The site on this hemerythrin poses a mixed chemical problem: its helices expose aliphatic and aromatic side chains among charged ones, so a binder must cover a greasy surface without stranding charges away from water. The binder here is a nanobody.

Target sequence: MLTVLYDEPAQARMPSPEPGDVDATHQALAELIEGLIQADSAAFASRFAALLALMRLHIAEEGGLMRASRYPGIAEHEGEHHRVLGELVQLNLSLKKHGRVALARAYVKEGLAPWFDLHMATMDAALTAHLARAA

Starting nanobody: QVQLQESGGGLVQAGGSLRLSCAASRSTLIPLVSNWYRQPPGMQRELVATIDNSGRTDYADSVKGRFTISRDRARNTVYLQMNSLKPEDTGVYYCNALYLNRATMRIYEYWGQGTQVTVSS

The predicted pose of the binder on its target:
């Protein structure tokens, strides 16, 4: 029931996001990842779709910050983002078409959660340090 | 680069039992799920049982209470214990497993060659 609001026209294209927006998105992602690991099968597909949407927002927010600050590490950072996003898109399709909840849950638990923790501690921390120097 | 090899199929009378094994070659990839599928004669392949890395299991309704999926991590092997077999359980049984490469975050899917199970009435 959330689809129509994403059709907002060009007025909704925001300037580069603030670091605080990224912090809020990180918090929301962490909570959703933890909730997905524990979710029952009936709720899983809808919560996974929400994860995918939030991951797209995360990638857009960081991309905006990296471009606006001319972050030299943007190619590596976005490459990693796009690989993970690609897998999440395929998992979401598999959930819709085949109901492969066990696979998607295992990916979240064994792949996405550790990846997110490491990505935050390494690549996002490096971006944050760069932004502090550029300010 | 994971090889999956099924064994344990054969001919059995209705009411009998078989245990299928799926041995996986060693790999640096992280296991996510292992599955058993079957393909009855003239029909599409169908999911029979699933086990994930934490040990959660799930079964097709047609086999619940009769089939048990399990894993021996030391031997890198997944089993399907099939009890109270019926003629409709006849088909080719395939081992299937999905793995994660944490360096690339990509998922890889592997299939065994299949093993025939025939249940006579």
């Amino acid at each position: 029931m959330l689809t129509v609001l994403y059709d907002e026209p060009a007025q909704a294209r925001m300037p580069s996001p603030e670091p605080g927006d990224v912090d809020a998105t990180h918090q929301a992602l962490a909570e959703l990842i933890e909730g997905l690991i524990q979710a029952d099968s009936a709720a899983f597909a809808s919560r996974f779709a929400a994860l995918l949407a939030l991951m797209r927002l995360h990638i857009a927010e960081e991309g905006g910050l990296m471009r606006a600050s001319r972050y030299p590490g943007i190619a590596e950072h976005e490459g990693e983002h796009h690989r993970v996003l690609g897998e999440l898109v395929q998992l979401n399709l598999s959930l819709k078409k085949h109901g492969r909840v066990a696979l998607a849950r295992a990916y979240v638990k064994e792949g996405l959660a550790p990846w997110f923790d490491l990505h935050m501690a390494t690549m996002d921390a490096a971006l944050t340090a760069h932004l502090a120097r550029a300010a | 680069q994971v090889q999956l090899q099924e064994s344990g199929g054969g001919l059995v009378q209705a009411g009998g039992s078989l245990r299928l094994s799926c041995a996986a070659s060693r790999s640096t990839l992280i296991p996510l799920v292992s599955n058993w599928y079957r393909q009855p004669p003239g029909m599409q392949r169908e999911l029979v049982a699933t086990i994930d890395n934490s040990g959660r299991t799930d079964y097709a309704d047609s086999v619940k209470g009769r089939f048990t999926i399990s894993r021996d991590r030391a031997r890198n092997t997944v089993y399907l214990q099939m009890n109270s077999l019926k003629p409709e359980d006849t088909g080719v049984y395939y081992c299937n497993a999905l793995y994660l490469n944490r360096a690339t975050m990509r998922i890889y899917e592997y299939w065994g060659q299949g093993t025939q199970v025939t249940v006579s009435s």

Every structure described is a computed model, and every binding outcome is a prediction drawn from such models, not a measurement. Residues are numbered sequentially along each chain, not by an antibody scheme. Each mutant carries substitutions in the nanobody and is built on, and compared with, the best design so far, the incumbent.

Q: What does V33I+R56Y+R102L do?

A: The mutant is predicted to bind far worse. In the incumbent, Val33 rests against target Ala102 and Leu103, Arg56 lies along target Arg105, and Arg102 makes a salt bridge and a backbone hydrogen bond with target Glu110. The mutant has no reliable placement, and the blame cannot be divided among the three.

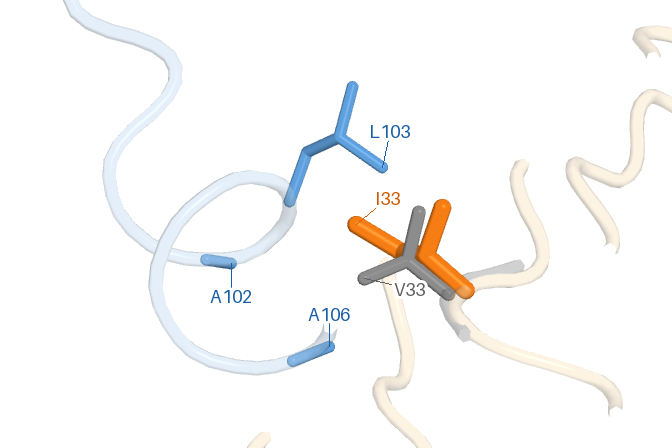
V33I near target Ala102, Leu103 and Ala106, with the old side chain gray, the new one orange and target residues blue. These views use one predicted model apiece and draw its polar contacts as dashes; the text follows the consensus of the predictions, so the two can differ.

Q: How does T104I fare?

A: Computed binding goes up, and this mutant becomes the incumbent. Threonine and isoleucine at this CDR3 position both merely graze target Arg83, so the contacts do not explain the gain.

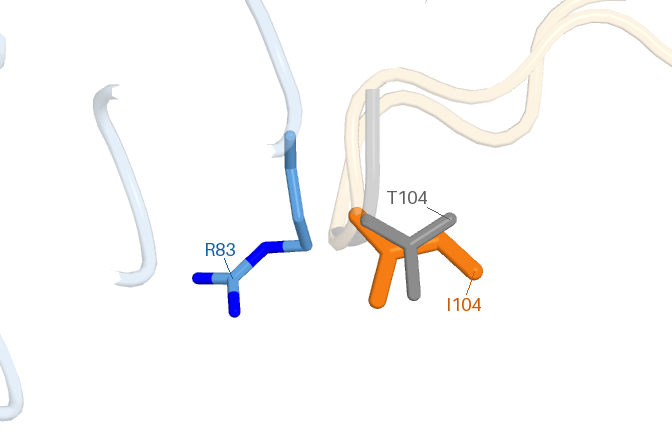
T104I beside target Arg83.

Q: What happens with L100F?

A: It is predicted to bind much more weakly. Leu100 in CDR3 sits against target Tyr107, whereas the mutant cannot be placed with confidence. The larger, stiffer ring may be hard to accommodate among its present neighbours.

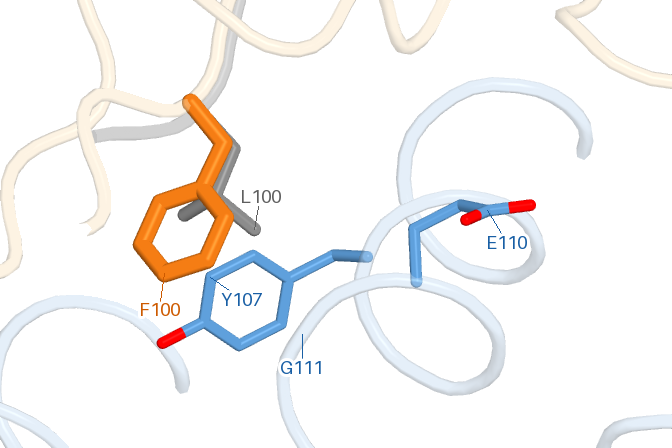
L100F overlaid on the incumbent's pose, with target Tyr107, Glu110 and Gly111.

Q: And Y108E?

A: Computed binding falls sharply. The nanobody's Tyr108 has no lasting contact with the target, so no lost interaction explains why the mutant's pose is uncertain. Perhaps the tyrosine supports the shape of CDR3.

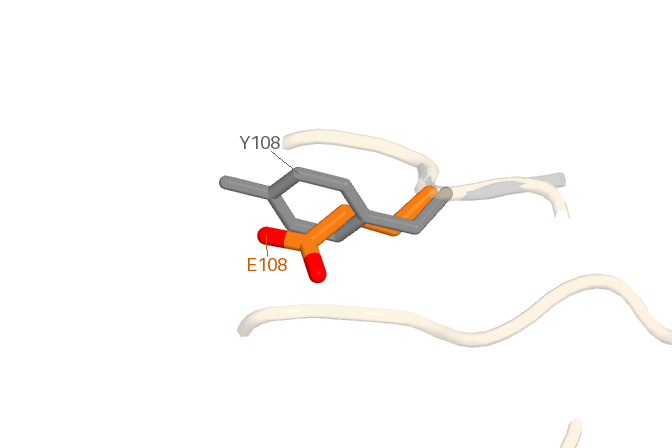
Y108E, with no target residue near enough to draw.

Q: What comes of I30R?

A: This mutant is predicted to bind more tightly, so I30R joins T104I in the incumbent. Ile30 in CDR1 brushes target Glu110, while arginine finds no steady partner. Elsewhere, the nanobody's Asn53 gains packing against target Glu110, and its Leu32 loses contact with target Leu103. The benefit may be indirect.

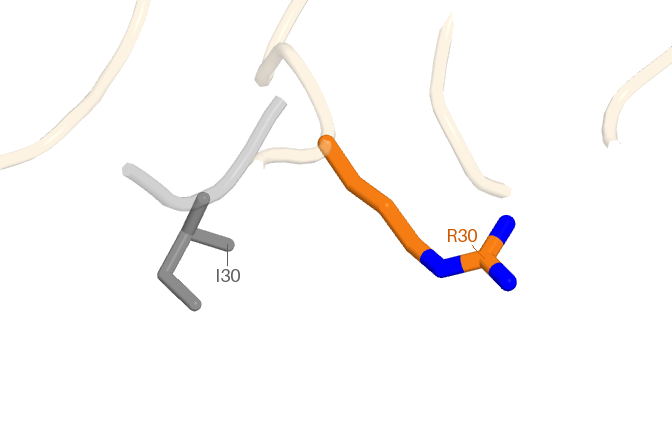
I30R, with the old binder overlaid on the new pose and no target residue near enough to draw.

Q: What is the effect of M105H?

A: Predicted binding is far worse. Met105 in CDR3 nestles among target Val84, Tyr107, Gly111 and Trp115, and its backbone hydrogen-bonds to that tyrosine. The mutant docks differently, with histidine against target Ala24 and Gln27. On its own, trading a flexible nonpolar chain for a polar ring apparently unsettles the original fit.

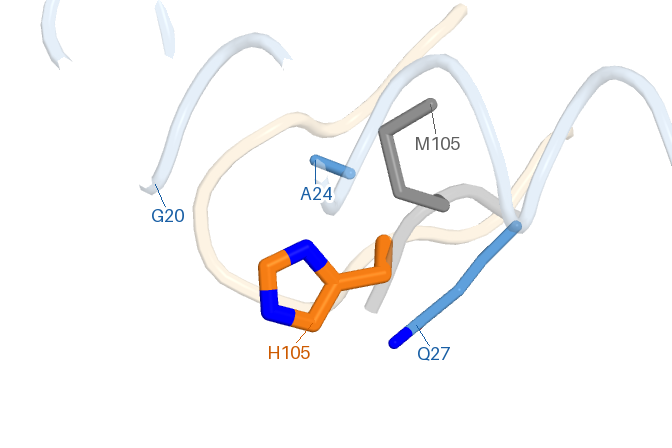
M105H, with the old binder overlaid on the new pose, near target Gly20, Ala24 and Gln27.

Q: How does L32Y+V33I+I107L compare?

A: It is predicted to bind much more weakly. The incumbent's Leu32 touches target Ala106 and Glu110, and its Val33 touches target Ala102 and Leu103. Its Ile107 lies against target Glu87, Leu91, Leu103 and Tyr107, with a backbone hydrogen bond to that glutamate. No dependable pose remains, possibly because three packing side chains change shape together.

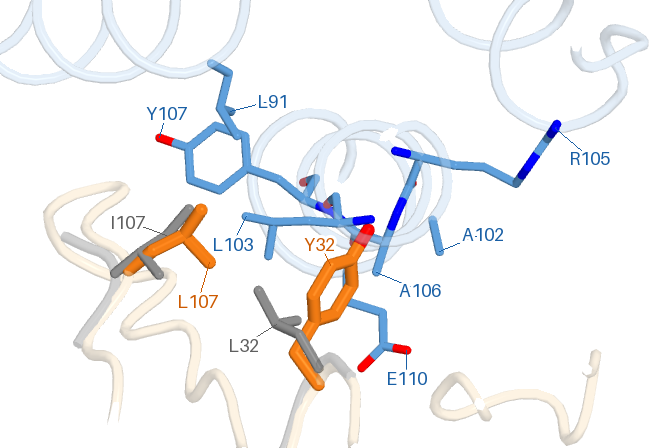
I107L and L32Y overlaid on the incumbent's pose, near target Leu91, Leu103, Ala106, Tyr107 and Glu110.

Q: What does N53R do?

A: Computed binding is essentially unchanged, and the incumbent stays. Asn53 in CDR2 both packs and hydrogen-bonds with target Glu110. Arginine keeps only the packing, forming no salt bridge despite its charge. The nanobody's Tyr37 gains a hydrogen bond to target Arg100 while its Val33 leaves target Ala102, so the changes may cancel.

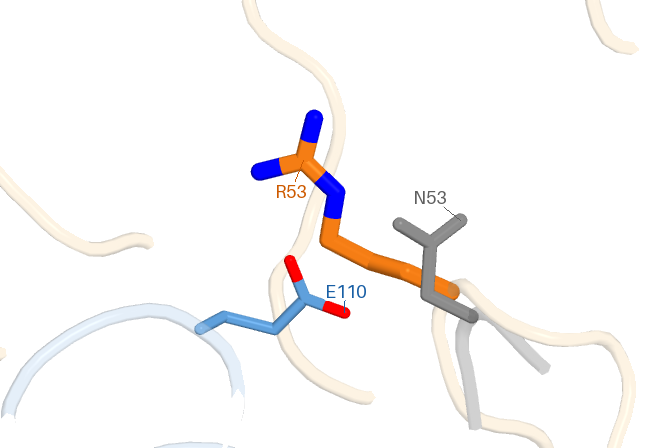
N53R beside target Glu110.

Q: What about L32I+L100Y+I107Y?

A: Computed binding goes down steeply. The original residues cover a patch that includes target Leu91, Leu103, Ala106 and Tyr107, and the mutant finds no convincing position. Two tyrosines and a differently branched chain may fit poorly there, but their effects are not separated.

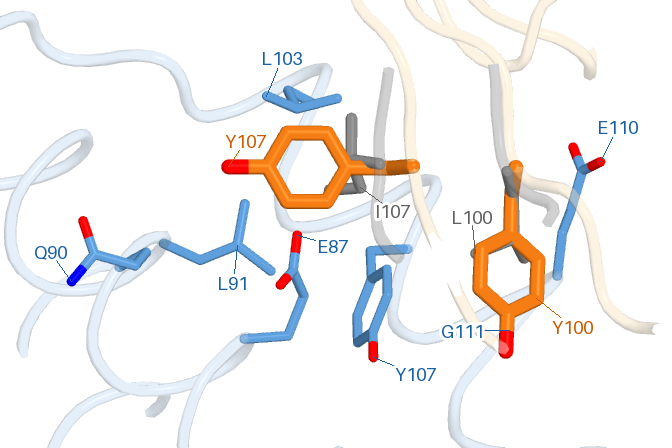
I107Y and L100Y overlaid on the incumbent's pose, near target Glu87, Leu91, Leu103, Tyr107 and Glu110.

Q: How does R56L fare?

A: The mutant is predicted to bind far worse. Arg56 in CDR2 lies against target Arg105 despite their like charges, and leucine makes no steady contact. The nanobody's Val33 and Asn53 also lose packing with target Ala102 and Glu110, respectively, although its Tyr37 gains a hydrogen bond to target Arg100. The arginines' packing may be worth more than their repulsion costs.

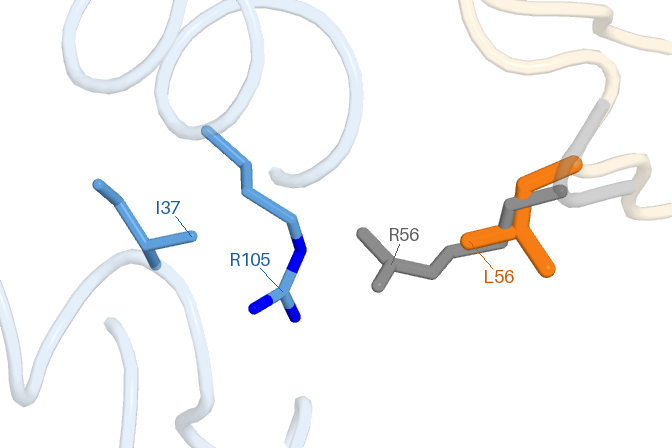
R56L with target Ile37 and Arg105.

Q: What does L100F do now that I30R is present?

A: Again, it is predicted to bind much more weakly. Leucine's contact with target Tyr107 gives way to an uncertain pose, so the CDR1 substitution does not rescue the ring.

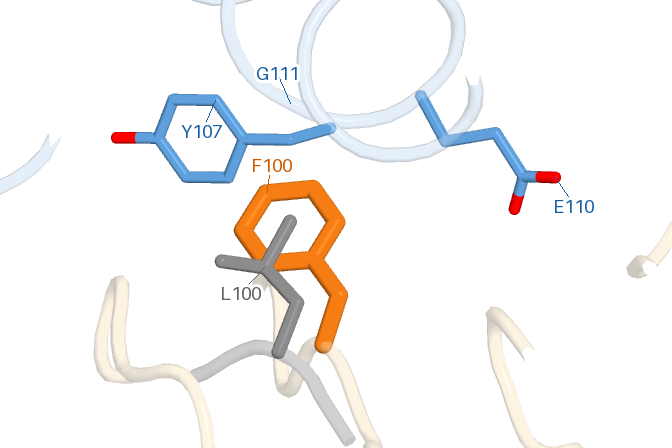
L100F overlaid on the incumbent's pose, beside target Tyr107, Glu110 and Gly111.

Q: What follows from S54D+L100W+R102L?

A: Computed binding drops a long way. In the incumbent, Ser54 skims target Lys109, Leu100 meets target Tyr107, and Arg102 hydrogen-bonds to the backbone of target Glu110. The mutant has no trustworthy pose. Tryptophan's bulk, the lost hydrogen-bond donor or the new negative charge could each contribute.

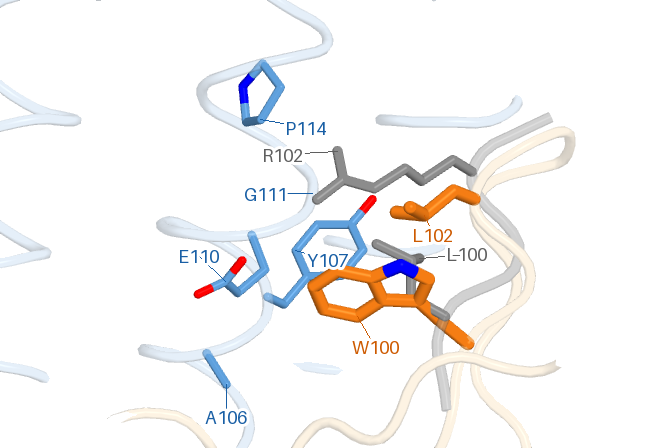
L100W and R102L near target Ala106, Tyr107, Glu110, Gly111 and Pro114.

Q: And L32M+L100V+I107L?

A: Predicted binding is much weaker. All three positions stay hydrophobic, yet the arrangement over target Leu91, Ala106 and Tyr107 is no longer modelled reliably. This suggests that shape matters here as well as greasiness.

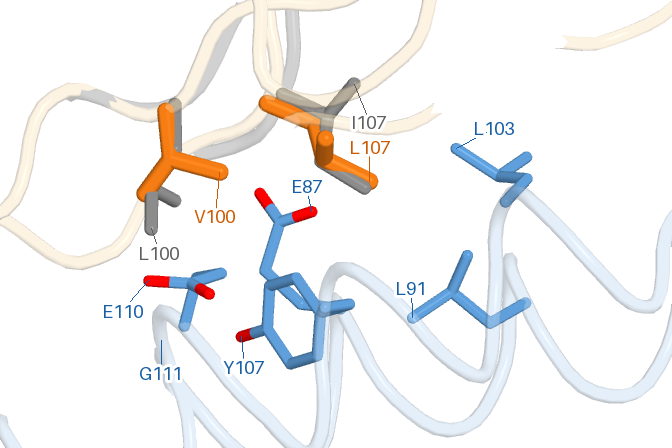
I107L and L100V near target Glu87, Leu91, Leu103, Tyr107, Glu110 and Gly111.

Q: What happens with V33Y+L100V+R106L?

A: This mutant is predicted to bind far worse. Tyrosine may crowd the spot Val33 occupies against target Ala102 and Leu103, valine shortens the reach toward target Tyr107, and leucine replaces an arginine that lightly touches target Glu87. Without a settled pose, these remain possibilities.

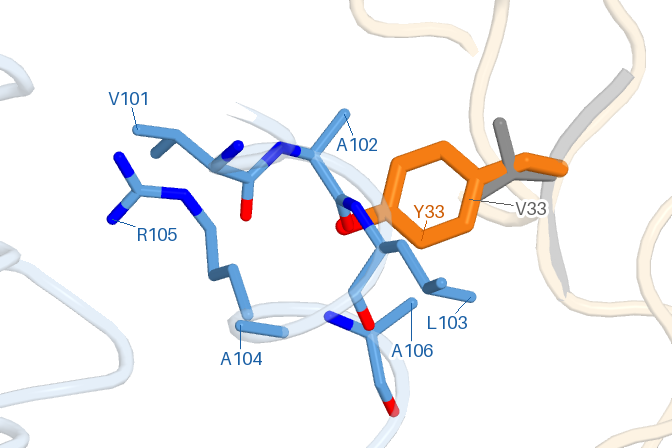
V33Y overlaid on the incumbent's pose, beside target residues Val101 through Ala106.

Q: How does L32W+N96D+L98W compare?

A: Computed binding goes down heavily. The incumbent's Leu32 meets target Ala106 and Glu110, its Leu98 meets target Leu103, and its Asn96 just reaches target Arg100. The mutant's placement is unresolved. Two tryptophans may be too bulky, though the aspartate cannot be cleared of blame.

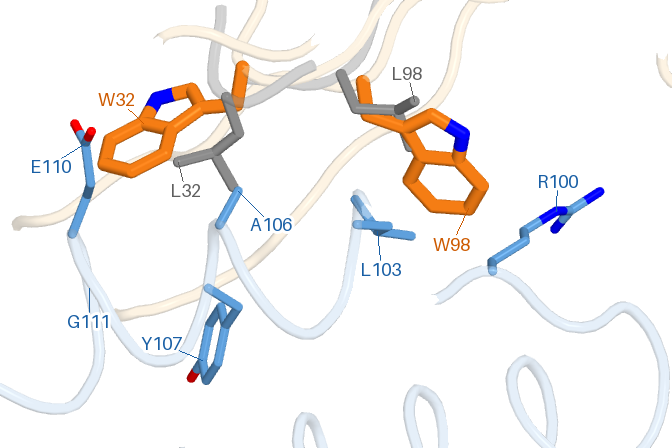
L32W and L98W near target Arg100, Leu103, Ala106, Tyr107, Glu110 and Gly111.

Q: What does L98D+L100F+M105H do?

A: It is predicted to bind better, and all three substitutions are kept. Asp98 retains leucine's contact with target Leu103 and adds a salt bridge to target Arg100. That arginine gains a hydrogen bond with the nanobody's Tyr37 and loses its bridge to the nanobody's Glu109. Phe100 covers target Gly111 as well as Tyr107. His105 keeps methionine's contacts with target Val84, Tyr107 and Trp115, gives up Gly111, adds Arg83 and Glu87, and hydrogen-bonds to the tyrosine. The nanobody's Leu32 also regains target Leu103.

Alone, L100F and M105H each lower computed binding greatly, so their effects depend on context. Phenylalanine may fill space that methionine vacates by target Gly111, or the new salt bridge may steady the loop, but no mutant isolates either idea.

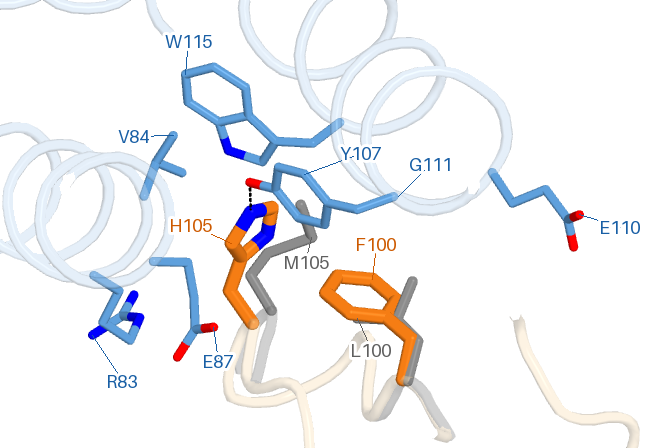
M105H and L100F among target Arg83, Val84, Glu87, Tyr107, Glu110, Gly111 and Trp115.

The best design overall is I30R+L98D+L100F+T104I+M105H. Its interface is modelled with confidence, and it is predicted to bind far better than the starting nanobody.

Final nanobody: QVQLQESGGGLVQAGGSLRLSCAASRSTLRPLVSNWYRQPPGMQRELVATIDNSGRTDYADSVKGRFTISRDRARNTVYLQMNSLKPEDTGVYYCNADYFNRAIHRIYEYWGQGTQVTVSS

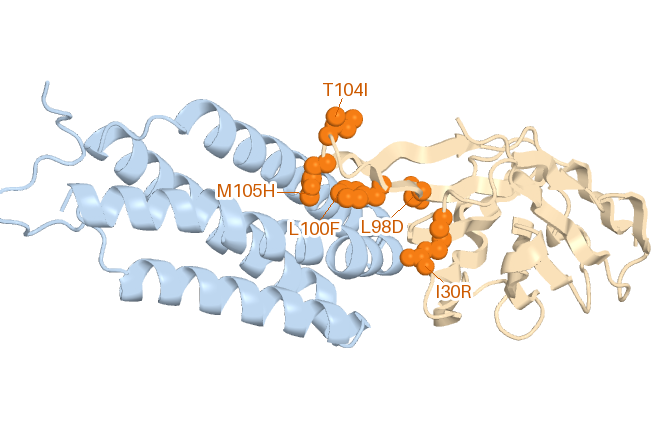
The whole final complex, with the target pale blue, the binder pale orange and side chains that differ from the start as orange spheres.

The predictions favor a binder that surrounds target Leu103 and Tyr107 with well-fitted hydrophobic side chains: here the nanobody's Leu32, Val33 and Ile107, plus Phe100 when His105 and Asp98 accompany it. Around that patch they favor polar partners, with Asp98 and Tyr37 meeting target Arg100, Asn53 meeting target Glu110, and Arg106 and the Ile107 backbone meeting target Glu87. The nanobody's Arg56 is preferred to leucine despite the like charge nearby, and its Arg30 and Ile104 help for reasons the contacts leave open.

The predictions disfavor glutamate at binder position 108, either Phe100 or His105 introduced alone, and every tested combination that reshapes binder positions 32, 33 or 107. Neighbouring CDR3 substitutions are best judged together, since a side chain that lowers computed binding alone can belong to a set that raises it.